# Reviewing a nanobody against a Pseudovibrio monooxygenase family protein

The surface covered by this nanobody ran across helices, loops and a short stretch of strand on an antibiotic biosynthesis monooxygenase family protein from Pseudovibrio. It mixed methionines and other nonpolar side chains with charged residues and exposed backbone. All structures here were computed, and the verdicts rest on predicted interface scores, not on measurements of affinity.

Target, possibly one domain of the full protein: MTKQALEVVEFKLKEGANRDAFMAAAHKTEAFVRGLDGFVNRTLSCSADNTWLDVVEWRDMAAAKEAGKKFMASEHVVEFCSFIDMDSTRMQHLSTHMKM

Starting nanobody: EVQLVESGGGVVQPGGSLRLSCAASGSISSINIAAWYRQAPGKQRELVALIMRAGHKLSADSVKGRFTISRVNAKDTVYLQMNSLRPEDTALYYCYMFLLGFDSVSSYWGQGTLVTVSS

Residues are numbered sequentially along each chain, without an antibody numbering scheme. At the start, the binder's CDR1 lay against target M72 and C81, and CDR2 followed the target from M72 to S82. CDR3 reached target M86 to H93 and the helix bearing M61, A64 and K65, while framework residues met target K14, E15 and D87. Every substitution was in the binder, and each mutant was compared with the parent, the best design up to that point.

## 1. S106A

S106 in CDR3 had no persistent contact with the target. The mutant was far inferior by the score and could not be placed with confidence. The contacts do not explain this, though the serine hydroxyl may have helped shape the loop.

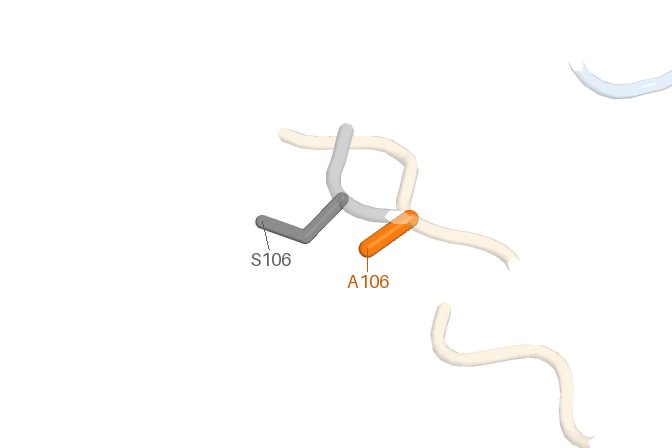
S106A, with no target residue near enough to draw; close-ups show old side chains in gray, new ones in orange and target residues in blue. Each close-up shows one of several predicted models, with close polar atoms joined by dashes; the text goes by what most predictions agree on, which may be fewer bonds.

## 2. M52V/V105S

M52 in CDR2 rested against target M72 and V78, while V105 in CDR3 grazed target T89 and M91. By the score, the pair was far inferior to the parent. No reliable binding mode emerged. Valine may have lacked methionine's reach, and serine offered less nonpolar surface than valine, but either substitution could have been responsible.

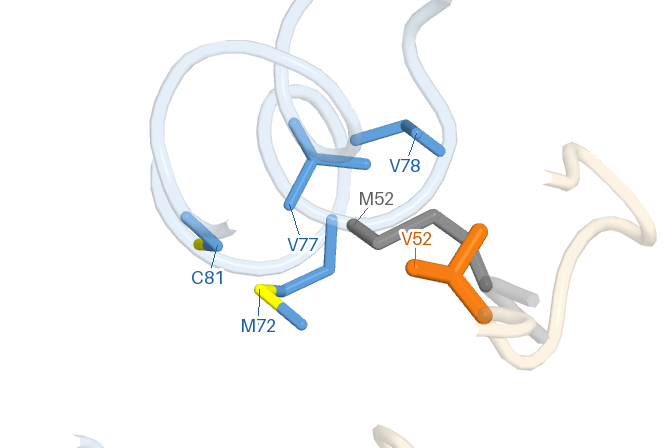
M52V beside target M72, V77, V78 and C81.

## 3. A34M

A34 in CDR1 made no lasting contact with the target. This mutant was superior by the score and became the parent. M34 also stayed clear of the target, but binder M52 gained a contact with target V77. The benefit was probably indirect, with the larger side chain perhaps adjusting the packing beneath the binding loops.

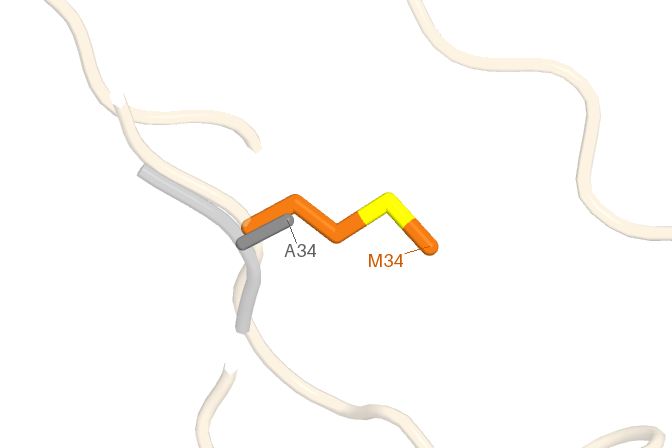
A34M, with no target residue close enough to be shown.

## 4. L100N/D103W

In CDR3, L100 lay against target M72 and M91, and D103 hydrogen-bonded to both the backbone and side chain of target H93. The score placed this mutant far below the parent, and its position on the target was uncertain. A polar amide would suit two methionines poorly, and a bulky indole could not copy a carboxylate's bonds. Both were plausible causes.

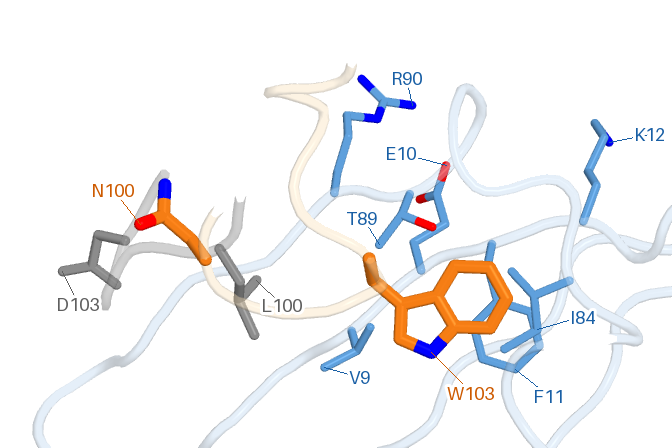
L100N/D103W laid onto the parent's pose, with target residues including F11, I84, T89 and R90.

## 5. L58N/D103G

L58 in CDR2 touched target E79 and S82, and D103 made its hydrogen bonds to target H93. The combination proved far inferior by the score, with no dependable placement. Glycine removed the carboxylate and may have loosened CDR3, although a cost from the polar residue at 58 could not be excluded.

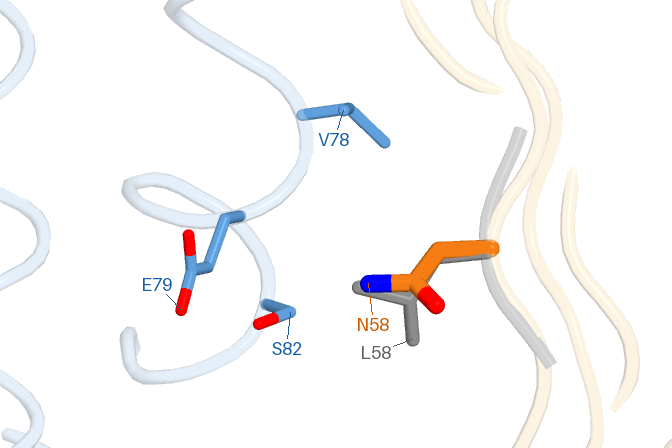
L58N laid onto the parent's pose, near target V78, E79 and S82.

## 6. D103N

This substitution exchanged the binder's carboxylate at target H93 for an amide of nearly the same size. It was far inferior by the score, and the complex could not be modelled confidently. Asparagine lacks the charge and replaces one hydrogen-bond acceptor with a donor, so the site probably depended on aspartate's chemistry as well as its shape. That would also fit the two mutants carrying tryptophan and glycine here.

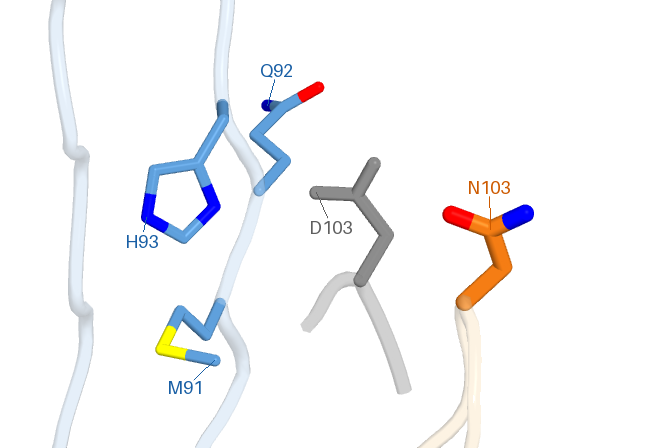
D103N laid onto the parent's pose, near target M91, Q92 and H93.

## 7. F102L/V105I

F102 in CDR3 nestled among target M61, A64, K65 and H93, and its backbone hydrogen-bonded to H93. Nearby, V105 rested on target T89. The mutant came out far inferior by the score.

L102 only brushed target K65, M91 and H93, and binder D103 lost its bond to the H93 side chain. I105 touched target T89 and M91, and framework L47 gained target S82. The loss of the broad aromatic ring seemed the likelier cause, though the pair did not isolate it.

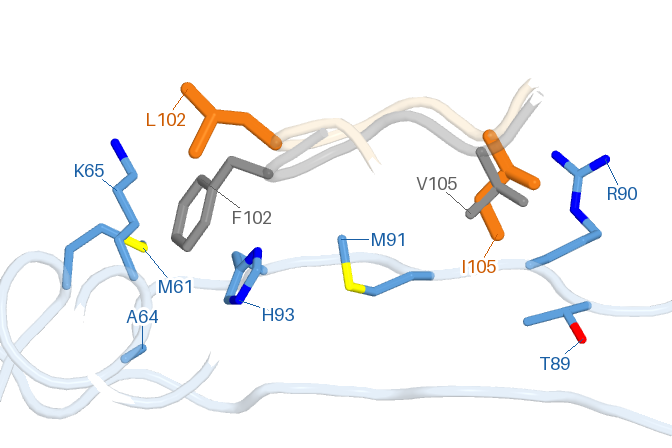
F102L/V105I among target M61, A64, K65, T89, M91 and H93.

## 8. H56Y/Y96V

H56 in CDR2 touched target S74, E75 and V78 and hydrogen-bonded to the E75 backbone. Y96, at the base of CDR3, lay against target M86 and hydrogen-bonded to D87. The mutant was about level with the parent by the score and was not kept.

Y56 covered target A73, S74, E75 and V78 without the hydrogen bond, while V96 had no regular contact. Elsewhere, binder I31 gained target K69 and M72, and binder L50 gained V78. Binder N32, L100 and W109 lost, respectively, contact with target M72, contact with M91 and a bond to D87. These gains and losses may have cancelled.

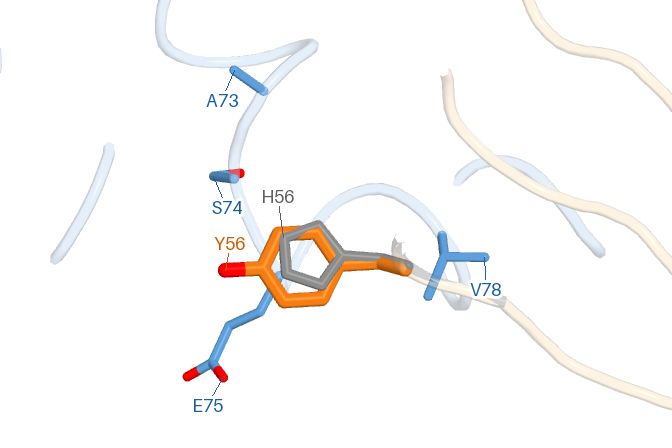
H56Y beside target A73, S74, E75 and V78.

## 9. K57S

K57 in CDR2 made only glancing contact with target V78. The score was essentially unchanged, and the parent stayed. S57 skimmed V78 just as lightly, suggesting that lysine's length and charge mattered little. Binder L47 and L50 picked up target K14 and S82, respectively, while binder Y37 lost a hydrogen bond to K14 and binder M52 lost target V77.

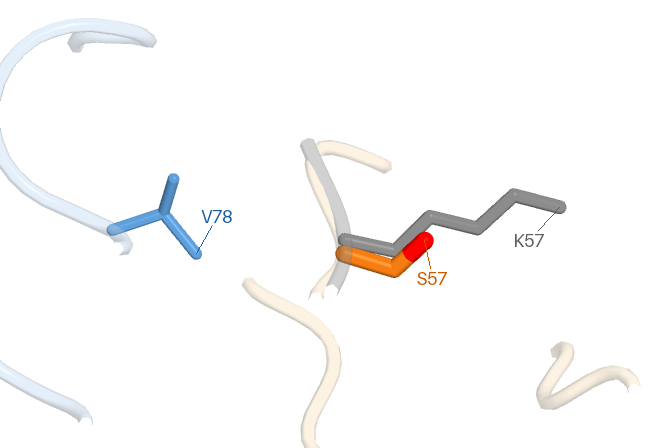
K57S next to target V78.

## 10. F102Q/S107N

F102 occupied the site formed by target M61, A64, K65 and H93, and S107 in CDR3 hydrogen-bonded to target D87. Together the substitutions were inferior by the score.

Q102 kept only the backbone bond to H93, and N107 touched D87 without bonding to it. Binder Y37 and A54 also lost target K14 and A73, although binder L47, F98 and L100 made new contacts. Losing the ring's packing, the serine's bond or both could account for the decline.

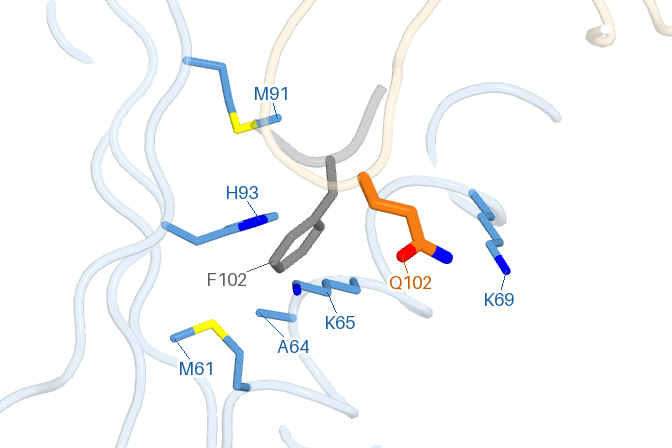
F102Q among target M61, A64, K65, K69, M91 and H93.

## 11. Y96F/V105T

Y96 touched target M86 and offered its hydroxyl to D87, while V105 leaned on target T89. The score rated this mutant superior, and both substitutions were carried forward.

F96 kept the M86 contact without the hydrogen bond. T105, similar in shape to valine, stayed on T89 and added a hydrogen bond to its backbone. Binder I33 and L47 also gained target M86 and S82, respectively. The new bond was a plausible source of the gain, but neither substitution was tested alone.

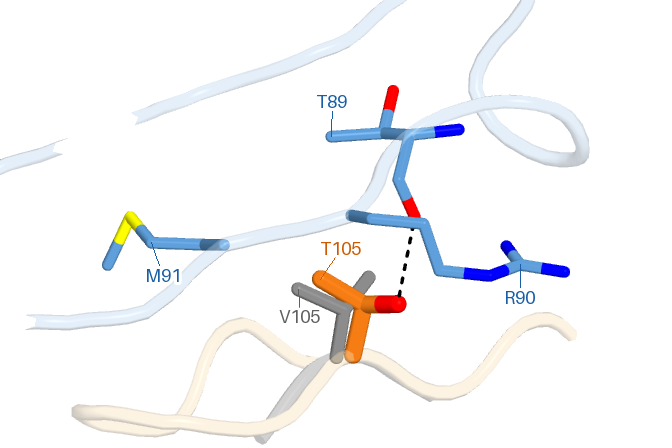
V105T beside target T89, R90 and M91.

## 12. F98N

F98 in CDR3 covered target M86 and T89. With asparagine there, the design was far inferior by the score and had no trustworthy docking position. A small polar amide probably could not replace the ring's nonpolar surface against the methionine and the threonine methyl group.

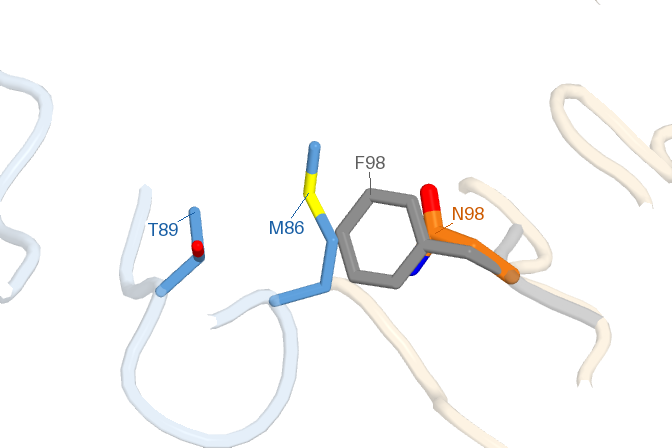
F98N laid onto the parent's pose, near target M86 and T89.

## 13. L58T/S104D

L58 lay against target E79 and S82, and S104 in CDR3 just reached target M91. This pair was comparable to the parent by the score and was not adopted. T58 touched target V78 instead, while D104 remained at the fringe of M91. Leucine thus appeared replaceable at 58, and position 104 seemed exposed enough to accept a charge.

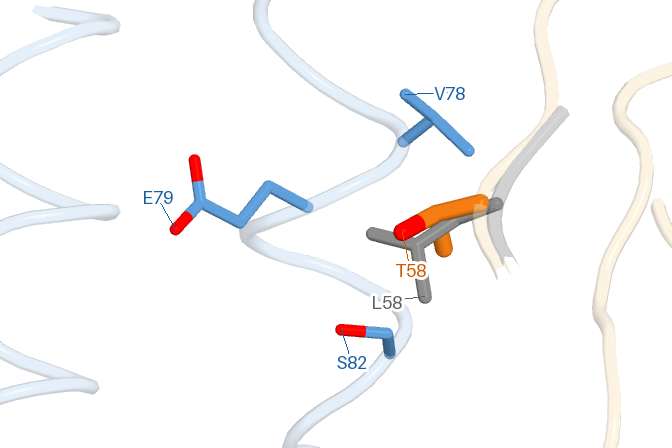
L58T beside target V78, E79 and S82.

## 14. F102V

Here the ring lying among target M61, A64, K65 and H93 was replaced on its own. Valine was inferior by the score. It retained the backbone bond to H93 but packed only against K65. The backbone bond alone was apparently not enough, which supported a role for the ring's wider coverage, as the leucine and glutamine mutants had suggested.

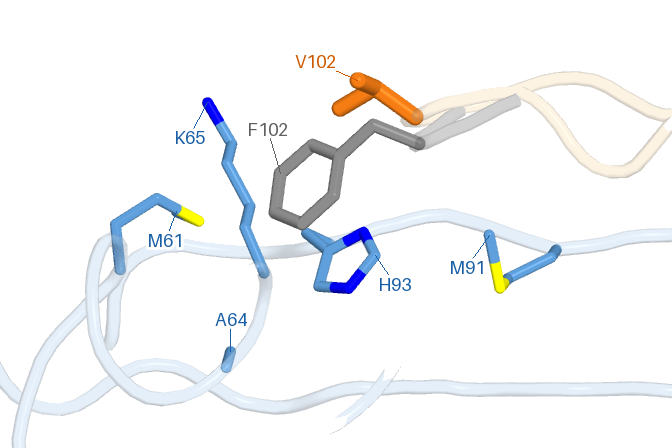
V102 and the original phenylalanine of F102V among target M61, A64, K65, M91 and H93.

## 15. N32D

N32 in CDR1 rested against target M72. The mutant was superior by the score and took over as parent. D32 kept the same contact, while binder D103 lost its bond to the side chain of target H93 but retained the backbone bond. These contacts do not explain the gain. A longer-range attraction to target lysines such as K69 was possible, but no salt bridge appeared.

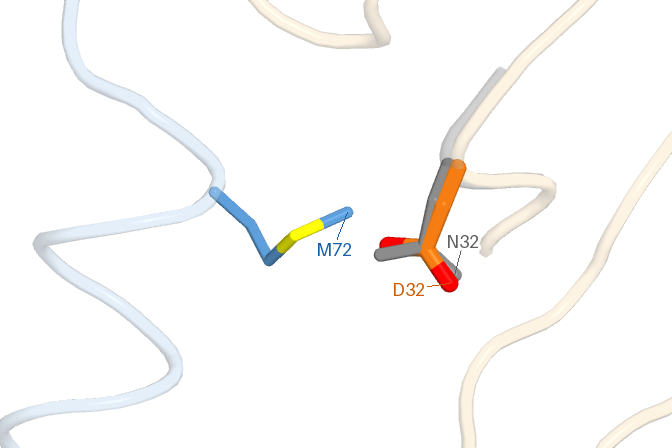
N32D next to target M72.

## 16. F96K/F102I

F96 touched target M86, and F102 spanned target M61, A64, K65 and H93. By the score this mutant was far inferior, and its orientation on the target was unresolved. Isoleucine probably covered the F102 site poorly, like the other replacements, while lysine put a charge where a ring had met methionine. Their shares could not be separated.

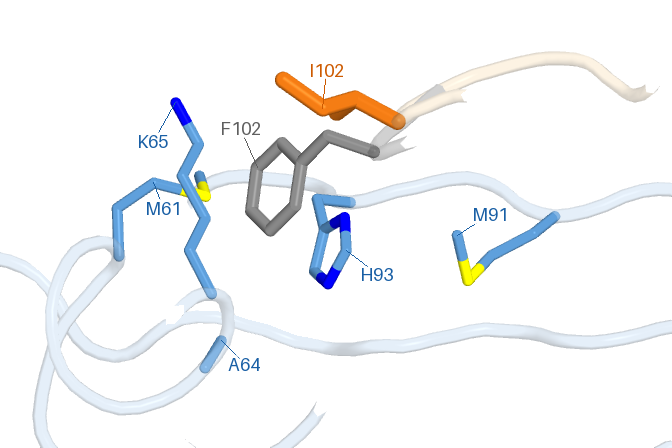
F102I among target M61, A64, K65, M91 and H93.

## 17. H56Y

H56 now hydrogen-bonded to the backbone of target A73 and E75 and touched S74, E75 and V78. Tyrosine was roughly equivalent by the score, so histidine remained. Y56 kept contact with S74 and E75 but made neither bond. As in mutant 8, those bonds seemed dispensable with another aromatic ring in place.

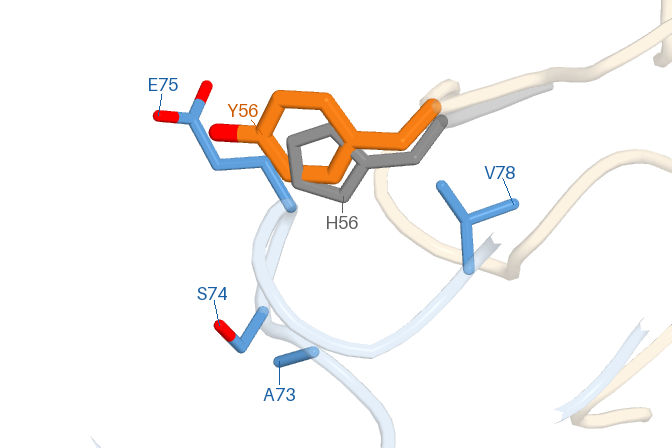
H56Y beside target A73, S74, E75 and V78.

## What this target wants from a binder

The best design was mutant 15, carrying N32D/A34M/Y96F/V105T. It was far superior to the starting nanobody by the score, and its interface was predicted with confidence.

Final nanobody: EVQLVESGGGVVQPGGSLRLSCAASGSISSIDIMAWYRQAPGKQRELVALIMRAGHKLSADSVKGRFTISRVNAKDTVYLQMNSLRPEDTALYYCFMFLLGFDSTSSYWGQGTLVTVSS

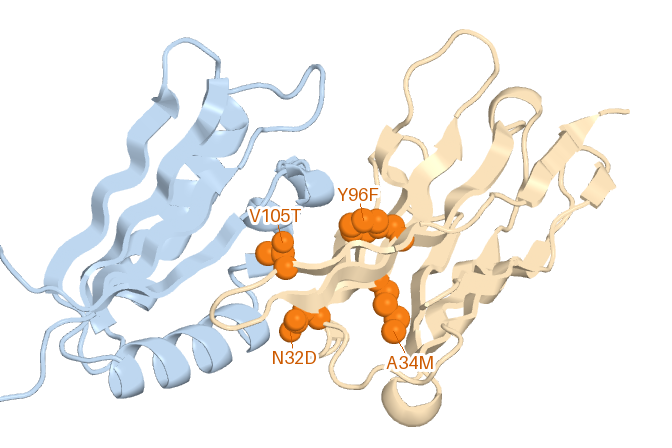
The final complex, with the target in pale blue, the binder in pale orange and the side chains that differ from the start as orange spheres.

The predictions favored an interface carried largely by the binder's CDR3. Single substitutions supported phenylalanine at 98 over target M86 and T89, phenylalanine at 102 among target M61, A64, K65 and H93, and aspartate at 103 bonding to the H93 backbone. Paired substitutions gave weaker support to L100 against target M72 and M91, and to CDR2 M52 against target V77 and V78.

Around that core, the models preferred F96 on target M86 together with T105 bonding to the T89 backbone, and they retained bonds from binder S107 and W109 to target D87. Binder D32, M34 and S106 were also favored, for reasons their contacts did not reveal. Binder positions 56, 57, 58 and 104 accepted some variation without gain.

The changes to avoid, by these predictions, were smaller nonaromatic residues at binder 102, a polar amide at 98, removal of the carboxylate at 103, and alanine at 106.